# A helical minibinder on the hydrophobic face of a cupin

A proline sits in a loop at the edge of the binding site on this cupin from Phycicoccus sp. Soil803. Beside its rigid ring runs a set of strands rich in valine, leucine and isoleucine, against which a 72-residue minibinder lays two helices.

Target sequence: MHRDLEVGEPVALTPLPVSTVQQGSPEAGSRKLAALGVAEVGLWEMTPGAATDVEVDEVFVVLRGDATVAFDDGESIELGPGSVVRLRAGDRTVWTVRETLRKIYIS

Starting binder: DLIKDLKAVIKNLYILKGVAEEQVEYYKNLKANGEMSDEEADLAVKSYQVAVSVVEQTIEEYKAELAAELAQ

A model of the two together, with the target as the first chain:
Amino acid sequence: MHRDLEVGEPVALTPLPVSTVQQGSPEAGSRKLAALGVAEVGLWEMTPGAATDVEVDEVFVVLRGDATVAFDDGESIELGPGSVVRLRAGDRTVWTVRETLRKIYIS
Amino acid sequence: DLIKDLKAVIKNLYILKGVAEEQVEYYKNLKANGEMSDEEADLAVKSYQVAVSVVEQTIEEYKAELAAELAQ
């Protein structure tokens, strides 16, 4: 399955739904690196801007970029290369991206 | 600082690998305790073993990038 893996290749990006956008014109997308049974490993990217999301259970590591993820309980996390974060299903978030963010995730 | 960033990414990719490895052990234990059928548990174990392998490959790609940067 992973023999076709290329982590450095671009992720296809599309404009985020207007209803989620709080600032700018961010684009986002994902590319599955492997999915088997109950596990998925993939890449996610978002370009500069701000948008809301509702999360699923996931752990990710930031590969590049500069961003803040804020949670509706008031917590926020500054993200840069190497940041490692656990998201839980149902978390409501706002992603504010200053430099295109790329993360590798397991969900 | 690119070298610093690469080192931080590699370090924390090992954490991500550990998360997948914990899931492998979790499902092996469910099978061993009779809490999940062999078929369901074996698929889950294989799923997270594939995740471990993908993260290992990602680590190796970043180590190669770091080595290339250090050689400049």

The proline is target P81. Binder helix 1 runs from there across target V61, V84 and V59, while helix 2 reaches from the loop following target L36 toward L5 and V7. Every structure and binding outcome here is computed, not measured. Each variant adds one mutation to the parent sequence, meaning the best design so far.

## Helix 1, from the proline loop to the strands

Applied to this binder, A8E is predicted to be detrimental to binding. Binder A8 only grazes target P81 and G82, and glutamate does no more, while binder I15 loses its contact with target V84. The mutation seems to bring a charge to the rim without finding it a partner.

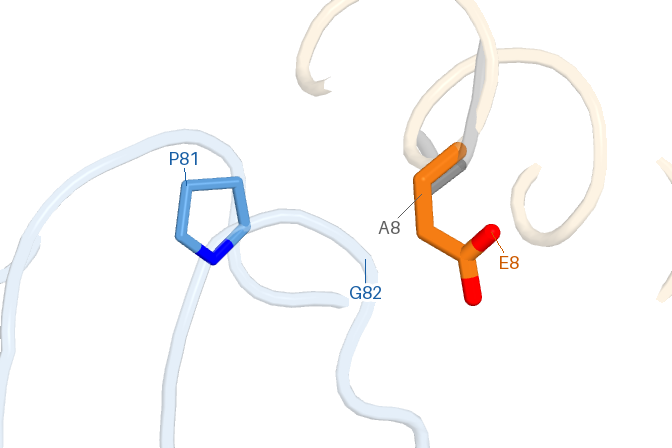
A8E beside target P81 and G82, with the old side chain in gray, the new one in orange and target residues in blue. The close-ups each come from a single predicted structure, whose polar contacts are dashed; only those that persist from model to model count as bonds in the text.

For A20D, the prediction is severely impaired binding. The alanine, farther along helix 1, lightly touches target I106. Aspartate presses more closely against it, but binder L16 loses target I104 and binder V19 loses target V59. A carboxylate is costly to strip of water and an isoleucine side chain offers no compensation, so this closer contact is probably an unfavorable one.

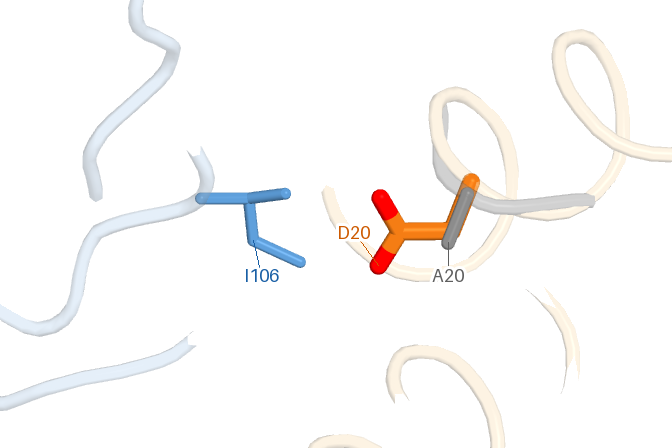
A20D beside target I106.

V9Q is expected to weaken binding greatly. In the parent sequence, binder V9 nestles against target L63 and P81, both nonpolar. The variant cannot be placed reliably on the target, so its contacts are unknown, but a long, polar glutamine plausibly makes a poor substitute for a compact hydrocarbon.

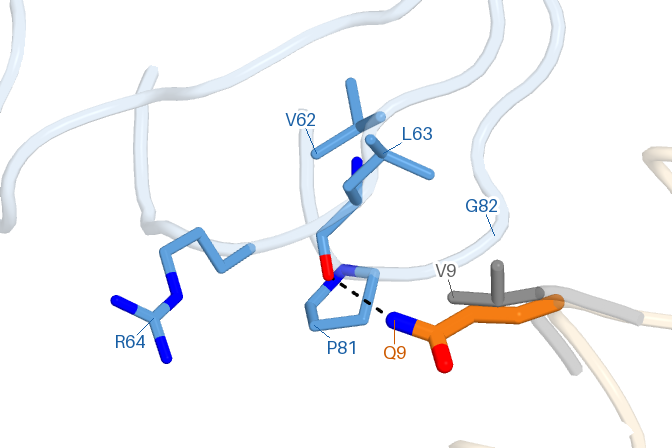
V9Q with target V62, L63, R64, P81 and G82.

## Helix 2 and the edges of the site

My read on Q57D is that predicted affinity probably does not change. Binder Q57 rests against target L5, whereas the shorter aspartate makes no lasting contact with the target. This loop contact appears to contribute little, and the parent sequence keeps its glutamine.

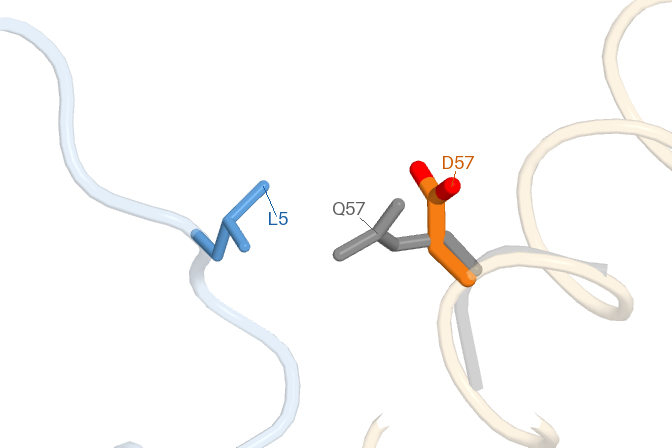
Q57D near target L5.

Against the target, the K46R form is modelled on a par with the parent sequence. Lysine lies along target L36, and arginine only brushes it. Elsewhere, binder S47 gains packing against L36 and binder N12 loses packing against target G82. The positive charge is preserved and these shifts may offset one another. The mutation is not kept.

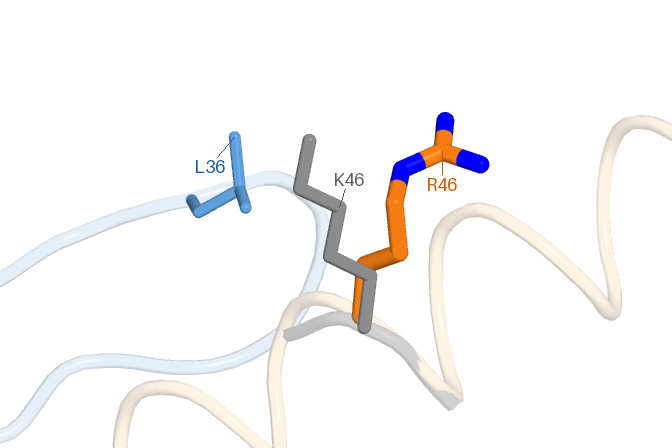
K46R beside target L36.

Versus the parent sequence, S47L is predicted to bind far worse. Binder S47 hydrogen-bonds to the backbone of target L36 and V38, where a strand gives way to a loop. No dependable binding pose emerges for the leucine variant. Leucine has no hydroxyl to make those bonds, a likely cause of the loss, and its bulk may add to the problem.

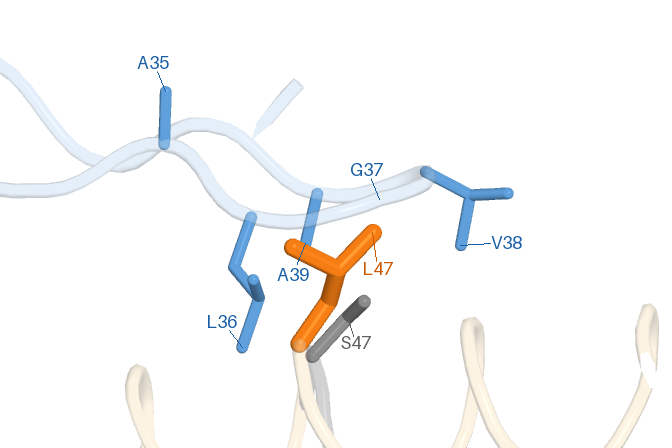
S47L laid onto the parent sequence's pose, with target A35, L36, G37, V38 and A39.

## The inward faces of both helices

V9T is predicted to be highly detrimental to binding. Threonine has nearly the shape of valine, with a hydroxyl replacing one methyl group, yet it only skims target L63, P81 and G82. Helix 1 also loosens nearby: binder N12 loses packing against target V61 and G82, and binder I15 loses target V84. Taken with V9Q, this suggests that position 9 needs nonpolar character, and that matching the size is not enough.

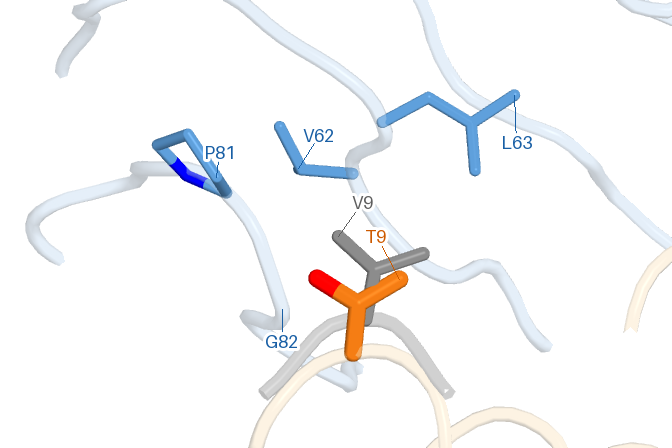
V9T with target V62, L63, P81 and G82.

The computed result for A51I is sharply impaired binding. On helix 2, A51 sits just within reach of target V41 and I106. Isoleucine engages both, along with target A39 and E40. However, binder S47 loses its hydrogen bond to target V38, despite gaining packing against L36, and binder Y48 also loses V38. The larger side chain probably acts as a wedge, making contacts of its own while displacing the helix from the loop.

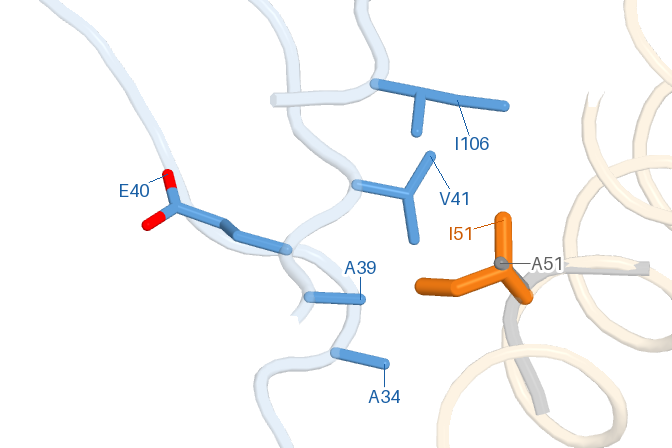
A51I among target A34, A39, E40, V41 and I106.

S47A is expected to weaken binding substantially. Alanine still leans on target L36, but the hydrogen bonds to the L36 and V38 backbone are gone. This is a cleaner test than S47L because it adds no bulk. With both a small and a large nonpolar replacement faring badly, the serine hydroxyl is the likely essential feature.

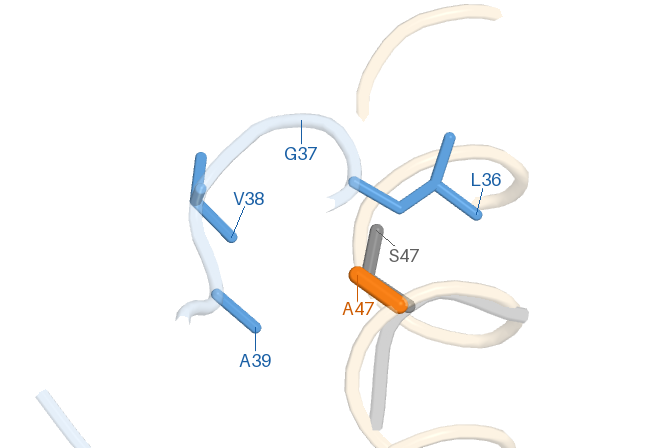
S47A with target L36, G37, V38 and A39.

I read L13N as a probable large loss in predicted affinity. Binder L13, on helix 1, sits against target V61, and the asparagine variant yields no trustworthy arrangement of the complex. Leucine is a natural partner for valine, but without new contacts to compare, the cause of the loss stays unresolved.

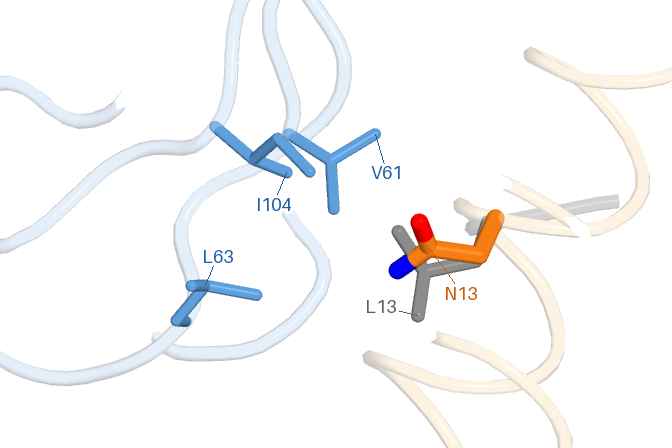
L13N laid onto the parent sequence's pose, with target V61, L63 and I104.

## Helix 2 and the target's N-terminal loop

Against the target, the E61Y form is predicted to perform better than the parent sequence. Binder E61 makes only glancing contact with target L5 and V7. Tyrosine settles onto V7 and G8, although binder N12 loses its packing against target V61. An aromatic ring can cover a valine and the exposed backbone of a glycine, which probably suits this loop better than a carboxylate does. E61Y is carried forward into the parent sequence.

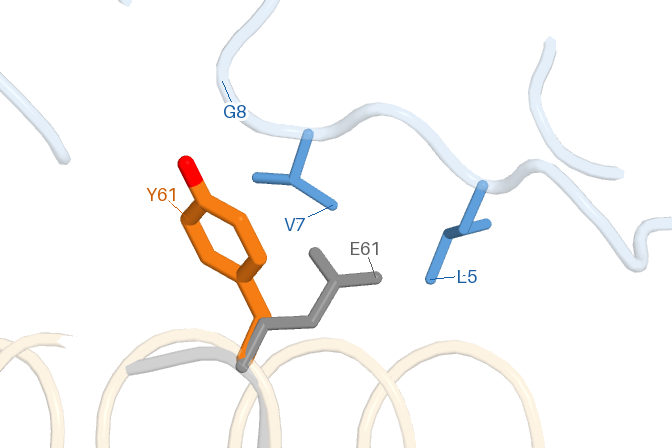
E61Y with target L5, V7 and G8.

Versus this new parent sequence, V54I is modelled to bind about equally well. Binder V54 already meets target L33 and V41, and isoleucine extends that reach to L5 and A34. There appears to be room for an extra carbon, but the added contacts bring no clear benefit, so valine stays.

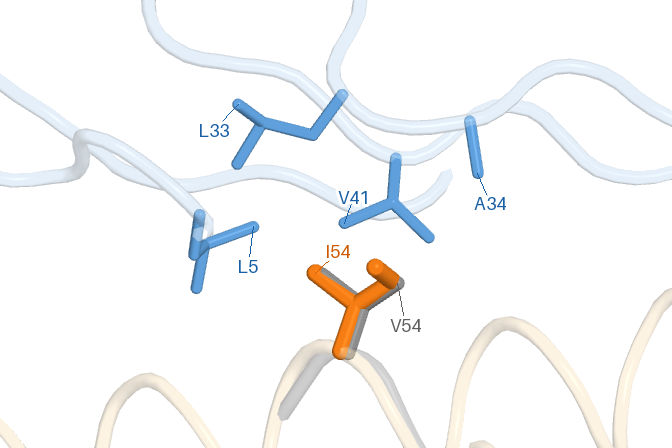
V54I among target L5, L33, A34 and V41.

## Helix 1 opposite target G82

Applied to this binder, N12G is predicted to be beneficial. Binder N12 hydrogen-bonds to the backbone of target G82 and lies against G82 and V84. Glycine gives up that bond and only lightly touches V61, G82 and V84. Meanwhile, binder V54 gains target L5 and binder L16 loses target I104. The contacts alone do not explain the gain, though removing the side chain may let the helix seat more comfortably. N12G joins E61Y in the parent sequence.

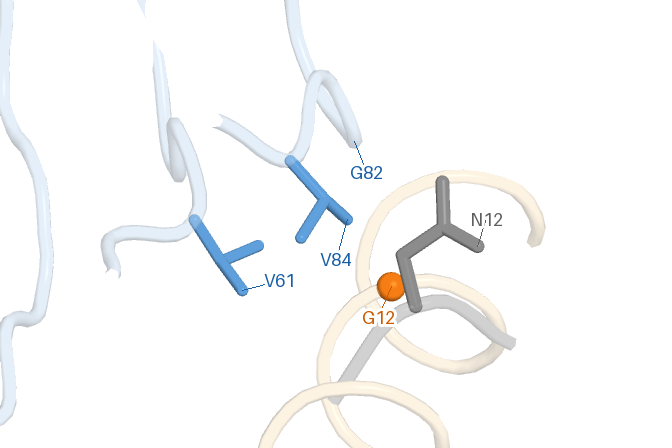
N12G with target V61, G82 and V84.

For G12Q, the calculation gives impaired binding. Glutamine makes fuller contact with target V61 and G82 than glycine does, and binder L16 regains target I104, but binder I15 loses target V84. Both amide side chains tried at position 12 thus trail glycine, which suggests that their bulk or polarity costs more than their contacts return. Glycine is retained.

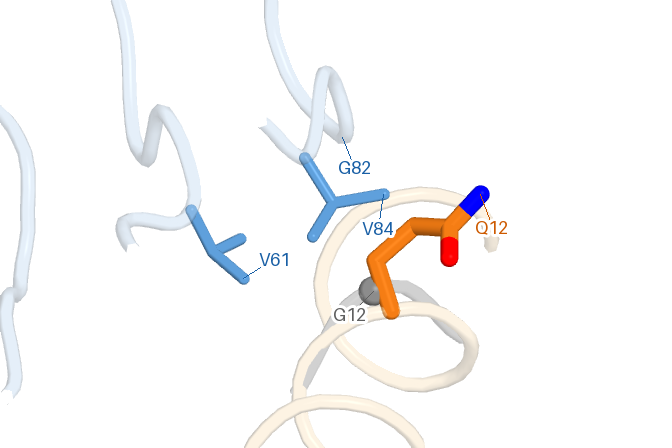
G12Q with target V61, G82 and V84.

A8M is expected to leave binding as it is. Methionine, like alanine, makes only marginal contact with target P81 and G82, and it is not adopted. Since a long side chain is tolerated here, the earlier A8E result may reflect charge more than size, although the two variants have different parent sequences.

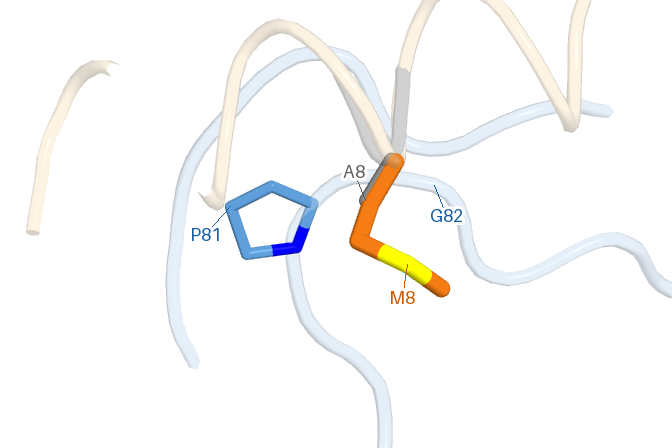
A8M beside target P81 and G82.

## The flank of helix 2 and the central strands

My read on S53A is probably no real difference in predicted affinity. Neither serine nor alanine at this helix 2 position holds a steady contact with the target, and the parent sequence is unchanged. Compare S47A: the same chemical change appears to matter when the hydroxyl has a partner on the target, and hardly at all when it has none.

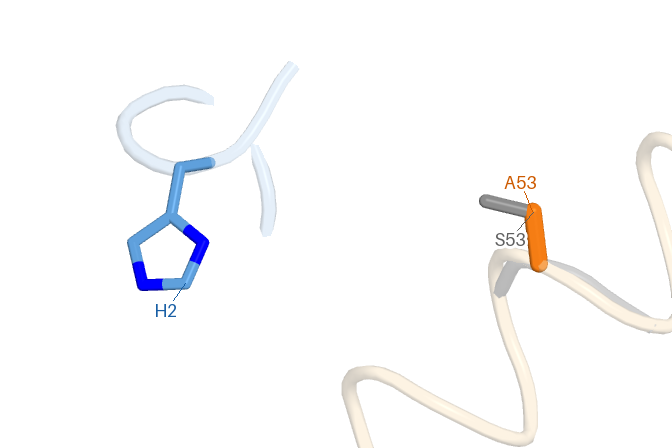
S53A with target H2.

Versus the parent sequence, L13D is predicted to bind about equally well. Leucine's packing against target V61 gives way to faint contact with V61, L63 and I104, while binder L16 regains target I104. This is surprising after L13N, and the contacts do not account for the difference. The parent sequence now carries G12 and Y61, which might change what position 13 tolerates, but no variant tests that directly. Leucine stays, though it cannot be called indispensable.

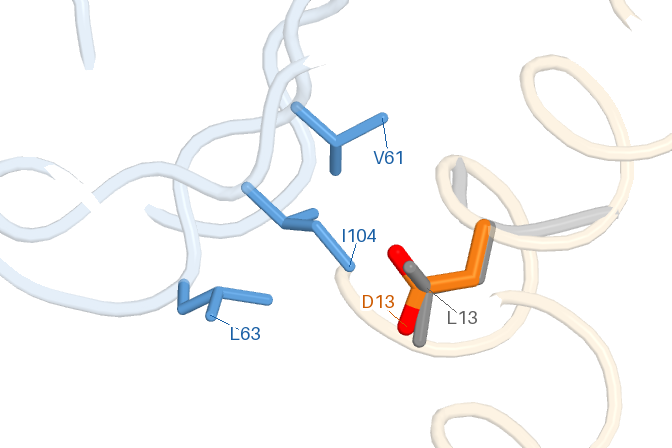
L13D with target V61, L63 and I104.

## The interface as a whole

The best design overall carries E61Y and N12G. It is predicted to bind far better than the starting binder, and its interface is modelled with confidence.

Final binder: DLIKDLKAVIKGLYILKGVAEEQVEYYKNLKANGEMSDEEADLAVKSYQVAVSVVEQTIEYYKAELAAELAQ

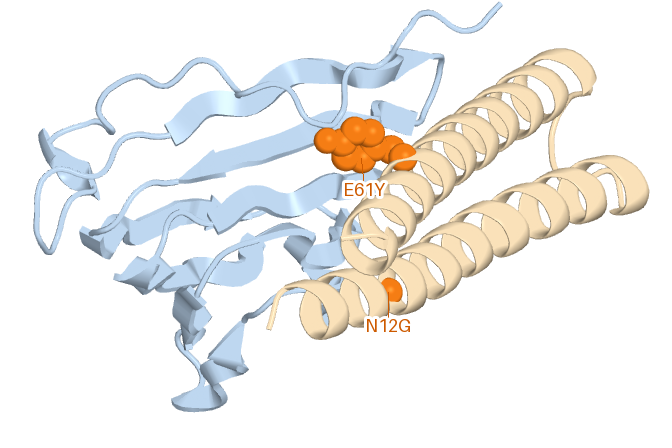
The final complex, with the target in pale blue, the binder in pale orange and the mutated positions, N12G and E61Y, marked by orange spheres.

The predictions favor a mostly nonpolar binder face with a precise polar anchor. That anchor is binder S47, whose small hydroxyl side chain bonds to the backbone of target L36 and V38. On helix 1, they favor a compact hydrophobic residue at position 9 against target L63 and P81, and glycine over asparagine or glutamine at position 12. On helix 2, they favor tyrosine over glutamate at position 61, covering target V7 and G8. Binder L13, I15, L16, V19 and V54 supply further hydrophobic contact with the strands, with isoleucine also accepted at 54 and mixed evidence on what 13 requires.

Binder positions 46, 53 and 57 tolerate the mutations tried, while 20 and 51 do better as alanine. The changes to avoid, by these predictions, are an acidic side chain at 8 or 20, a polar one at 9, added bulk at 51 and loss of the hydroxyl at 47.